# Designing a nanobody against the head-tail joining protein

The target, head-tail joining protein: MITVAEIKNNLRIDYDEDDTYLEMLLGAAQLYILGSIEVTVLPDDPKTNTLVFMLVSLWYENRVPATNAIQQQVPFTITAMIHQLRGVV

The starting nanobody, numbered sequentially along its chain: QVQLQESGGGLVQPGGSLRLSCAASGFTFSKYNMYWVRQAPEKGLEWVSTIKPDGSGAYYKDSVKGRFTVSRDNAKNTLYLQMNSLKPEDAAQYYCATLSYGRYTRLYRGQGTQVTVSS

Predicted complex (target, then binder):
Amino acid sequence: MITVAEIKNNLRIDYDEDDTYLEMLLGAAQLYILGSIEVTVLPDDPKTNTLVFMLVSLWYENRVPATNAIQQQVPFTITAMIHQLRGVV
Amino acid sequence: QVQLQESGGGLVQPGGSLRLSCAASGFTFSKYNMYWVRQAPEKGLEWVSTIKPDGSGAYYKDSVKGRFTVSRDNAKNTLYLQMNSLKPEDAAQYYCATLSYGRYTRLYRGQGTQVTVSS
């Protein structure tokens, strides 16, 4: 399972101020994947961790003030990988 | 054994309000993040809201922010979702949920409660 520490290392975050926010994003990413592939247990597969990281990174980098309405959909690369992950389950 | 039971759904007109409740048992409710998720027909499960174990922080999907308010009462083991200014796109089966982090990450949810928005 990917951790907040691993996310911080990959994003090169060396401070703790956002740890609680990152924990919430981690949970939201896991729920997004679970809902998208319609299972109750996250697959034990490398693509799961990659998807979690990609989603958390996307949302963390786009946490501009709430007035930024441009963020509407996940990128195609995330959608394509979710489709591939369905094949594993 | 984890049990979650949602209630409070119903039929409302656009702009209306509903308050959902979720009774929890079989785990230490106050130690877990709680989530509201929803599922519309022919769609996957969609995250709606998260609330921290102690109730000190809440997070929302952008499309419901400002309209929905999640809260919890740890003394009663109950999770709430106040839904205001309901729109047709909010119509769905709503589930109270939690994530368990053992060897595998597992989703626990209840049977859900139906929210219908119609003119």

All structures and outcomes here are predictions from a structural model, plausible but untested by experiment.

## Step 1: N33L+T105K

The binder's Asn33, in CDR1, grazes target Met24, while its Thr105, in CDR3, rests against target Leu42 and shares a backbone hydrogen bond with it. What happens with leucine and lysine in their places?

Predicted affinity falls sharply, and the model finds no reliable binding arrangement. A long, charged lysine may suit the nonpolar Leu42 poorly, but either change could be responsible.

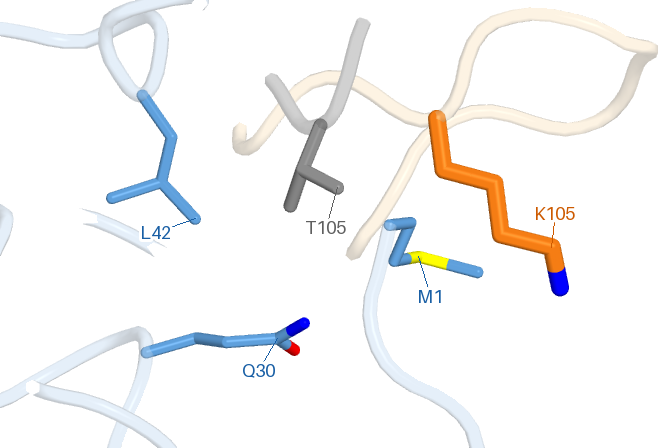
T105K beside target Met1, Gln30 and Leu42, with the old side chain gray, the new one orange and target residues blue. Each close-up shows one of several predicted models, with close polar atoms joined by dashes; a bond that most other predictions lack is treated as absent in the text.

## Step 2: Y101W+R106L

In CDR3, Tyr101 touches target Met1 and hydrogen-bonds to target Gln30, and binder Arg106 lies against target Val41. How do tryptophan and leucine compare?

The pair brings a steep fall in predicted affinity and leaves the binder's placement uncertain. Losing either the tyrosine hydroxyl or the long, charged arginine could account for it.

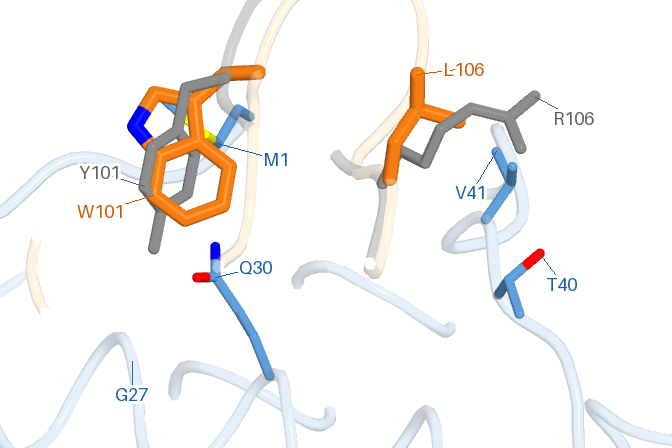
Y101W+R106L with target Met1, Gln30 and Val41.

## Step 3: Y35F

Tyr35, in CDR1, sits against target Leu31. Does removing just its hydroxyl matter?

It does: predicted affinity falls a long way, and no convincing complex emerges. Phenylalanine keeps the ring, so the hydroxyl seems important, although the contacts do not show why.

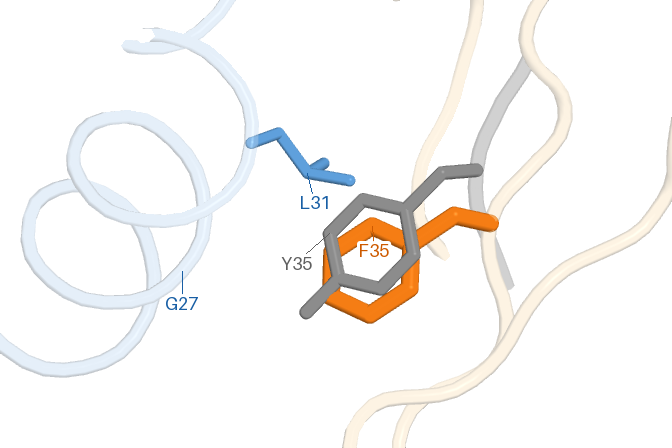
Y35F near target Gly27 and Leu31.

## Step 4: K52N+T105I

Lys52 in CDR2 meets target Thr20, and binder Thr105 lies along target Leu42. What follows from shortening the first and making the second hydrophobic?

Predicted affinity falls. Asn52 only brushes target Thr20 and Met24. Ile105 keeps the backbone bond and adds target Met1 and Gln30, while binder Tyr35 reaches target Gly27. Weaker packing at 52 may outweigh these gains, or isoleucine may fit awkwardly.

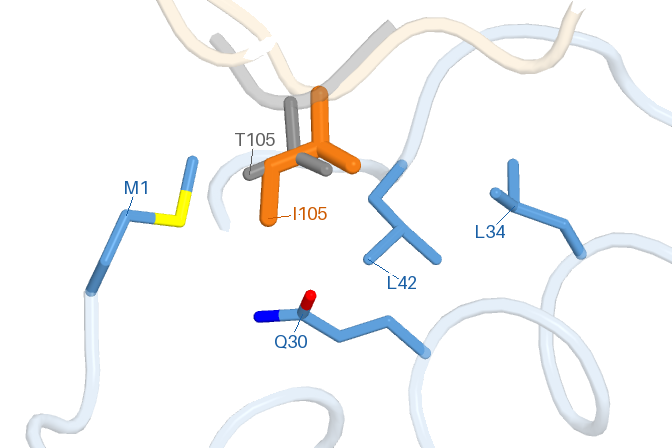
T105I among target Met1, Gln30, Leu34 and Leu42.

## Step 5: Y35R

What if arginine replaces the binder's Tyr35 ring against target Leu31?

Predicted affinity falls heavily, with no dependable docking. A flexible, charged side chain is probably a poor substitute for an aromatic ring on this nonpolar stretch of helix.

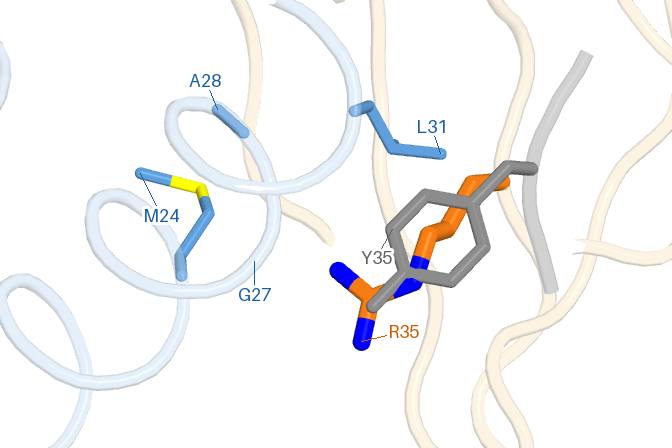
Y35R facing target Met24, Gly27, Ala28 and Leu31.

## Step 6: R106A

The binder's Arg106 leans on Val41 in a target loop. What does trimming it to alanine do?

The fall in predicted affinity is large, and the model cannot settle on a complex. Arginine's long stem probably covers Val41 in a way a methyl group cannot, and its charge may matter too.

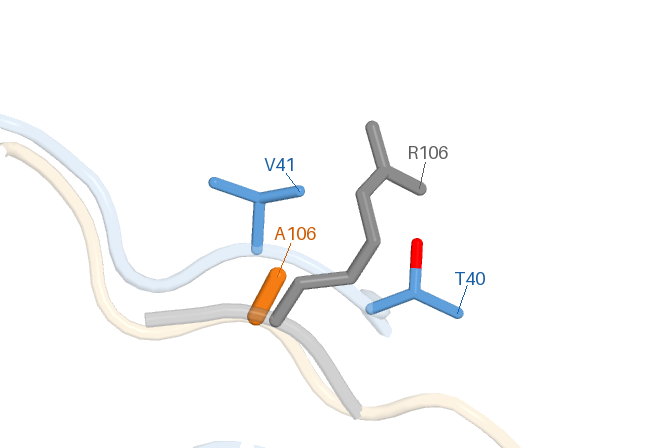
R106A next to target Thr40 and Val41.

## Step 7: Y59I

Tyr59, in CDR2, lies against Tyr21 and Met24 on the target helix. How does a smaller, branched isoleucine fare?

Predicted affinity rises, and this variant replaces the starting design as the reference. Ile59 keeps both partners and adds target Asn68 and Ile70. The backbone of binder Ala58 now hydrogen-bonds to Asn68, binder Trp47 meets Ile70, and binder Tyr35 meets target Gly27. Removing the ring plausibly lets the target loop draw closer.

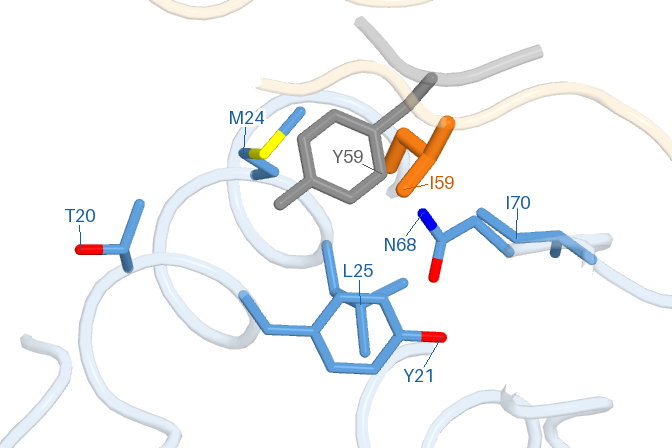
Y59I with target Tyr21, Met24, Asn68 and Ile70.

## Step 8: Y35F+L99K

The binder's Tyr35 and its CDR3 residue Leu99 both cover target Gly27 and Leu31. What do phenylalanine and lysine do here?

Predicted affinity falls far below the reference, and the interface cannot be modelled reliably. Y35F is already damaging alone, so lysine's share is unknown, though burying a charge on this patch is likely to be costly.

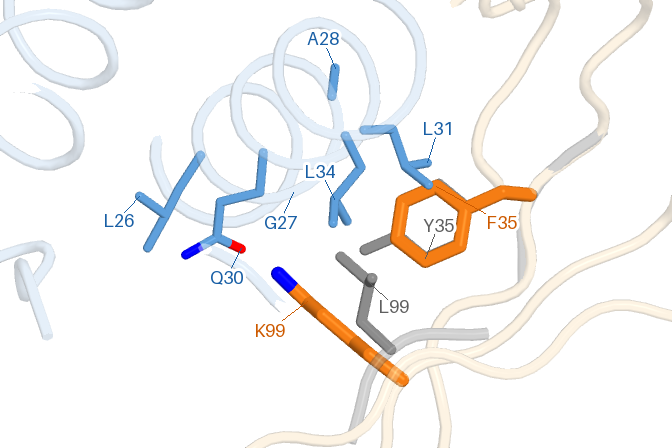
Y35F+L99K around target Gly27, Gln30 and Leu31.

## Step 9: Y104V+T105V

In CDR3, Tyr104 touches target Val41, and binder Thr105 pairs with target Leu42. What if both become valine?

The result is a rise in predicted affinity, and both changes join the reference. Val104 still touches Val41, while Val105 keeps its hold on Leu42 and adds target Met1. Binder Trp47 loses target Leu31, and binder Ile59 loses target Ile70. Valine offers threonine's shape without the hydroxyl, which may suit these nonpolar neighbours, but the benefit could come from either position.

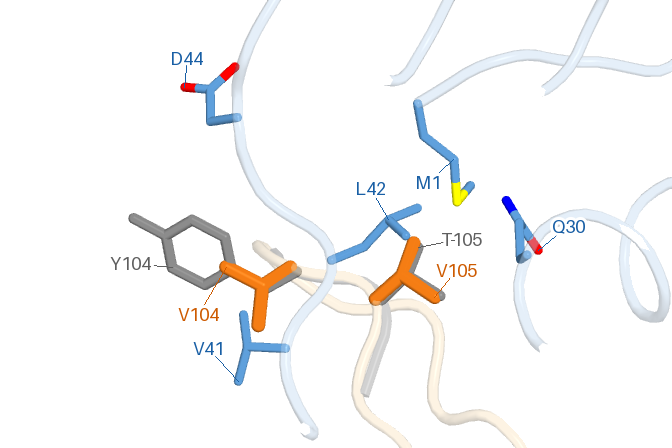
Y104V+T105V beside target Met1, Val41 and Leu42.

## Step 10: L99M+V105I

Binder Leu99 covers target Gly27 and Leu31, and binder Val105 meets target Met1 and Leu42. How do longer hydrophobic side chains compare?

With them, predicted affinity falls. Ile105 has the same partners as valine, but Met99 trades target Leu31 for Gln30. Binder Trp47 regains Leu31, while binder Tyr35 loses Gly27. The altered packing at 99 may be the cost, though isoleucine's extra bulk could contribute.

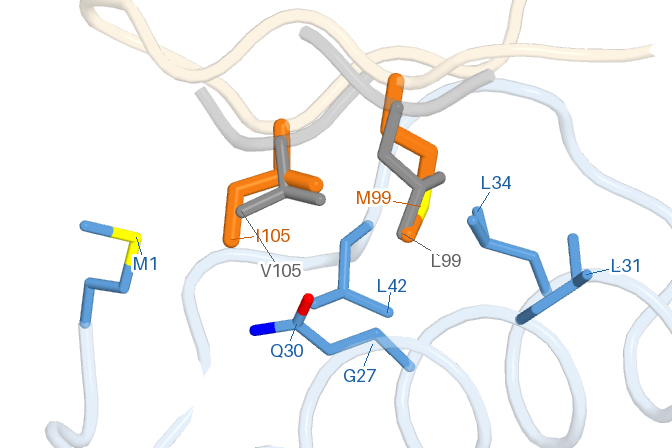
L99M+V105I with target Met1, Gly27, Gln30, Leu31 and Leu42.

## Step 11: L107Y

Leu107, in CDR3, rests on target Thr40, and their backbones share a hydrogen bond. What is the effect of tyrosine here?

Predicted affinity falls sharply. Tyr107 keeps the bond and touches target Leu31, Leu34 and Thr40, but the binder's framework Asp62 loses target Gln71. The larger ring may nudge the binder out of position, disturbing the fit elsewhere.

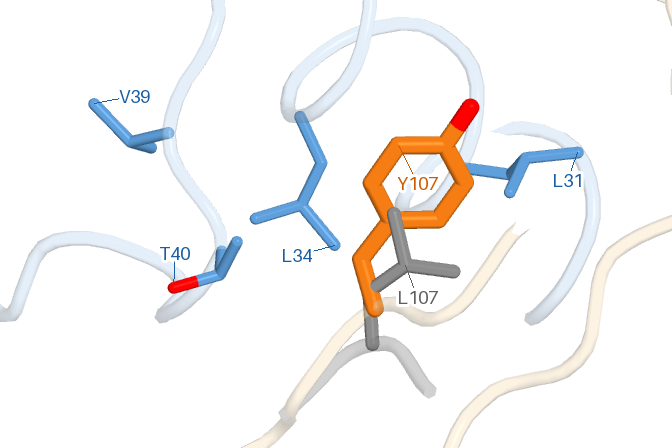
L107Y among target Leu31, Leu34, Val39 and Thr40.

## Step 12: Y101W+L107Y

Binder Tyr101 engages target Met1 and Gln30, while binder Leu107 lies along target Thr40. What happens when both are enlarged?

A large fall in predicted affinity follows, with no trustworthy complex to inspect. L107Y could explain this by itself, and tryptophan evidently does not rescue it.

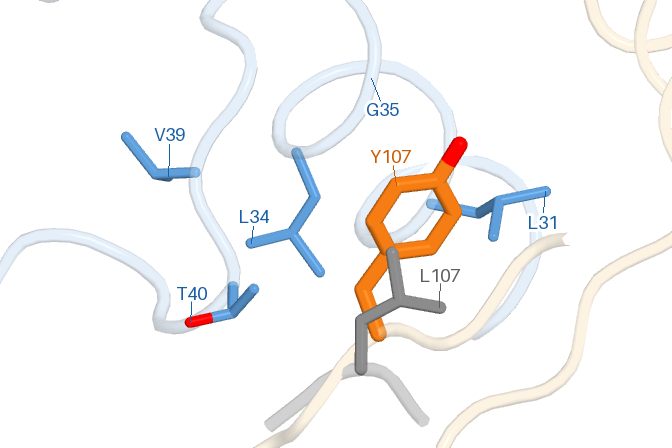
L107Y near target Leu31, Leu34, Gly35 and Thr40.

## Step 13: N33Y+P53K

Binder Asn33 only skims target Glu23, and Pro53 in CDR2 has no lasting contact with the target. What do tyrosine and lysine bring?

Predicted affinity rises, so the reference takes both changes. Tyr33 hydrogen-bonds to Glu23 and lies against it and target Met24. Binder Lys65 gains target Asn68, and binder Val105 gains target Gln30. Tyrosine's reach is a plausible explanation, but Lys53, still without a steady partner, could act by reshaping its loop.

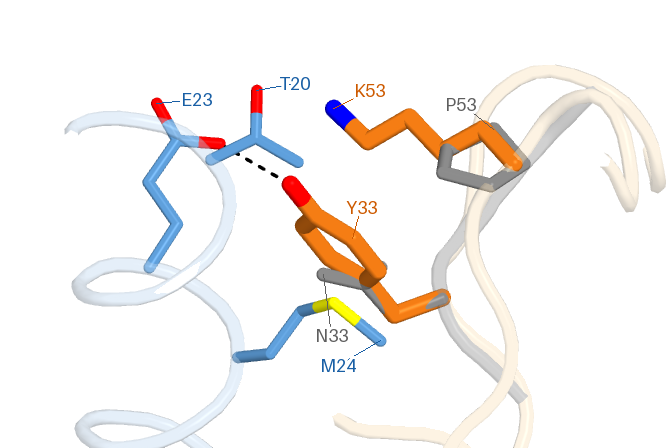
N33Y+P53K with target Thr20, Glu23 and Met24.

## Step 14: A58V+L99M

The backbone of Ala58 in CDR2 hydrogen-bonds to target Asn68, and binder Leu99 sits over target Gly27 and Leu31. How do valine and methionine fare?

Predicted affinity falls steeply, and the binder's position becomes uncertain. A branched valine could disturb the backbone bond, or methionine could fit the helix less well. This step cannot separate the two.

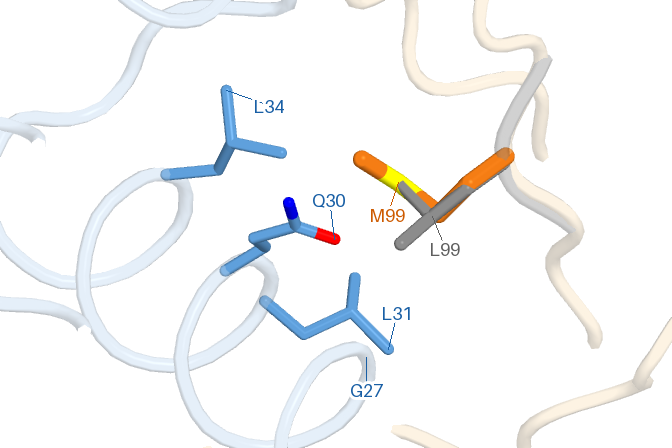
L99M facing target Gly27, Gln30, Leu31 and Leu34.

## Step 15: I59F+R106Y

Binder Ile59 touches target Tyr21 and Met24, and binder Arg106 touches target Val41. What if both turn aromatic?

There is a heavy fall in predicted affinity, and no clear binding arrangement. A ring at 59 may undo the benefit of isoleucine, while tyrosine at 106 may fail to replace what arginine supplies.

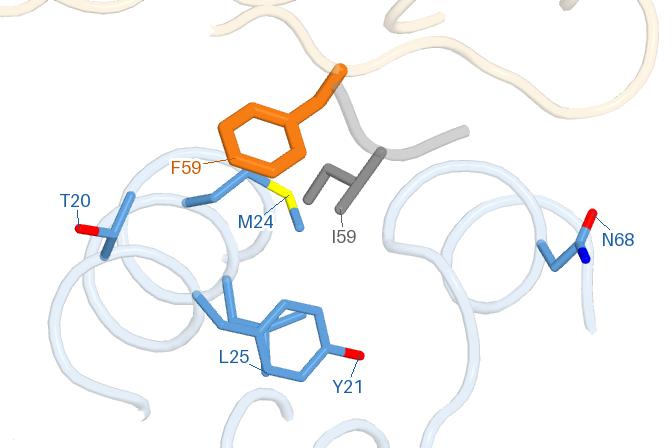
I59F beside target Tyr21, Met24 and Asn68.

## Step 16: V105L

The binder's Val105 nestles among target Met1, Gln30 and Leu42, sharing a backbone bond with the last. Does leucine behave differently?

Yes, predicted affinity falls sharply, and the model cannot place the binder with confidence. Leucine is larger and branches farther from the backbone, so it may crowd the site or support the backbone pairing less well.

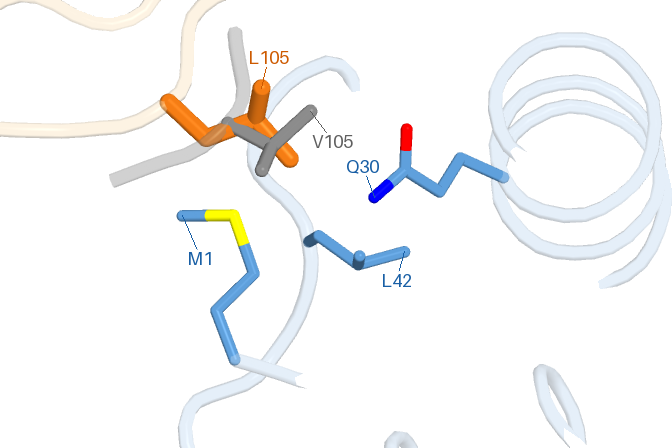
V105L among target Met1, Gln30 and Leu42.

## Step 17: Y33R+L107K

Binder Tyr33 hydrogen-bonds to target Glu23 and touches target Met24, while binder Leu107 meets target Leu31 and Thr40. What does a positive charge at each site do?

Predicted affinity falls a long way, leaving no reliable complex. Arginine could in principle pair with Glu23, but losing the ring or placing lysine beside Leu31 may cost more.

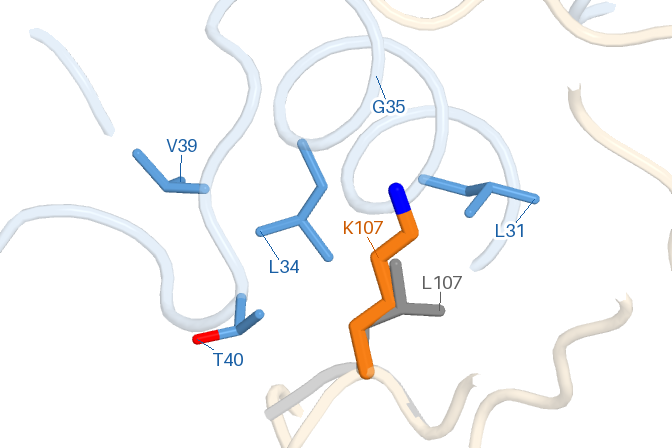
L107K near target Leu31, Leu34 and Thr40.

## Step 18: R106V+L107Y

Binder Arg106 covers target Val41, and its neighbour Leu107 spans target Leu31 and Thr40. How do valine and tyrosine work together?

Together they produce a steep fall in predicted affinity. Val106 only grazes Thr40 and Val41, while Tyr107 keeps the old contacts and adds target Leu34. In the binder's framework, Val37 loses target Leu31, Leu45 loses its backbone bond to target Gly35, and Lys61 loses target Gln72. As in step 11, bulk at 107 may unseat the framework.

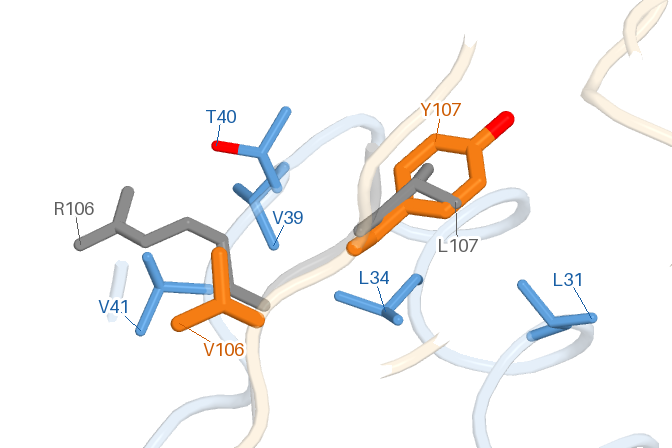
R106V+L107Y with target Leu31, Leu34, Thr40 and Val41.

## Step 19: I59Y+L107S

Binder Ile59 meets target Tyr21 and Met24, and binder Leu107 meets target Leu31 and Thr40. What if 59 returns to tyrosine and 107 shrinks to serine?

Predicted affinity falls greatly, and the binder shifts. Tyr59 keeps only Met24, and Ser107 only the backbone bond to Thr40. Binder Glu46 gains target Gln71, but binder Val37 and Leu45 part from target Leu31 and Gly35, respectively. Serine is probably too small to anchor this site, and the restored ring may add to the loss.

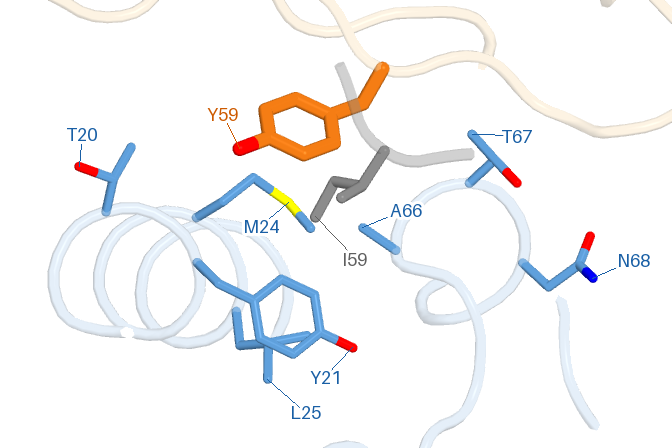
I59Y beside target Tyr21, Met24 and Asn68.

## What this target wants from a binder

The best design is the reference from step 13, carrying N33Y+P53K+Y59I+Y104V+T105V. Its predicted affinity is far above that of the starting nanobody.

Its sequence: QVQLQESGGGLVQPGGSLRLSCAASGFTFSKYYMYWVRQAPEKGLEWVSTIKKDGSGAIYKDSVKGRFTVSRDNAKNTLYLQMNSLKPEDAAQYYCATLSYGRVVRLYRGQGTQVTVSS

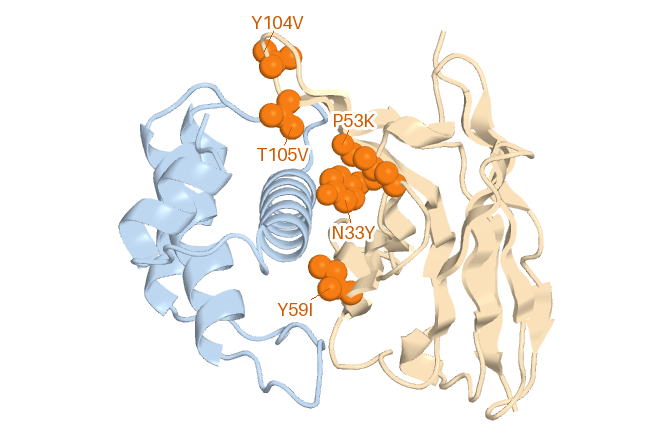
The whole final complex, with the target pale blue, the binder pale orange and side chains that differ from the start as orange spheres.

Along the target helix, the predictions favor nonpolar cover for Gly27 and Leu31 from binder Tyr35, with its hydroxyl intact, and Leu99, supported by framework Val37 and Trp47. Binder tyrosines at 33 and 101 add hydrogen bonds to target Glu23 and Gln30, though neither is tested alone.

The target loops are held largely by backbone bonds: binder Val105 and Leu107 pair with target Leu42 and Thr40, and binder Ala58, Tyr60 and Asp62 engage the loop containing Asn68 and Ile70. Around these bonds, the predictions favor branched hydrophobic side chains of modest size (isoleucine at 59, valines at 104 and 105, leucine at 107) and a long arginine at 106.

They disfavor rings at 59 or 107, anything larger than valine at 105, a shortened side chain at 106, and charges facing target Leu31.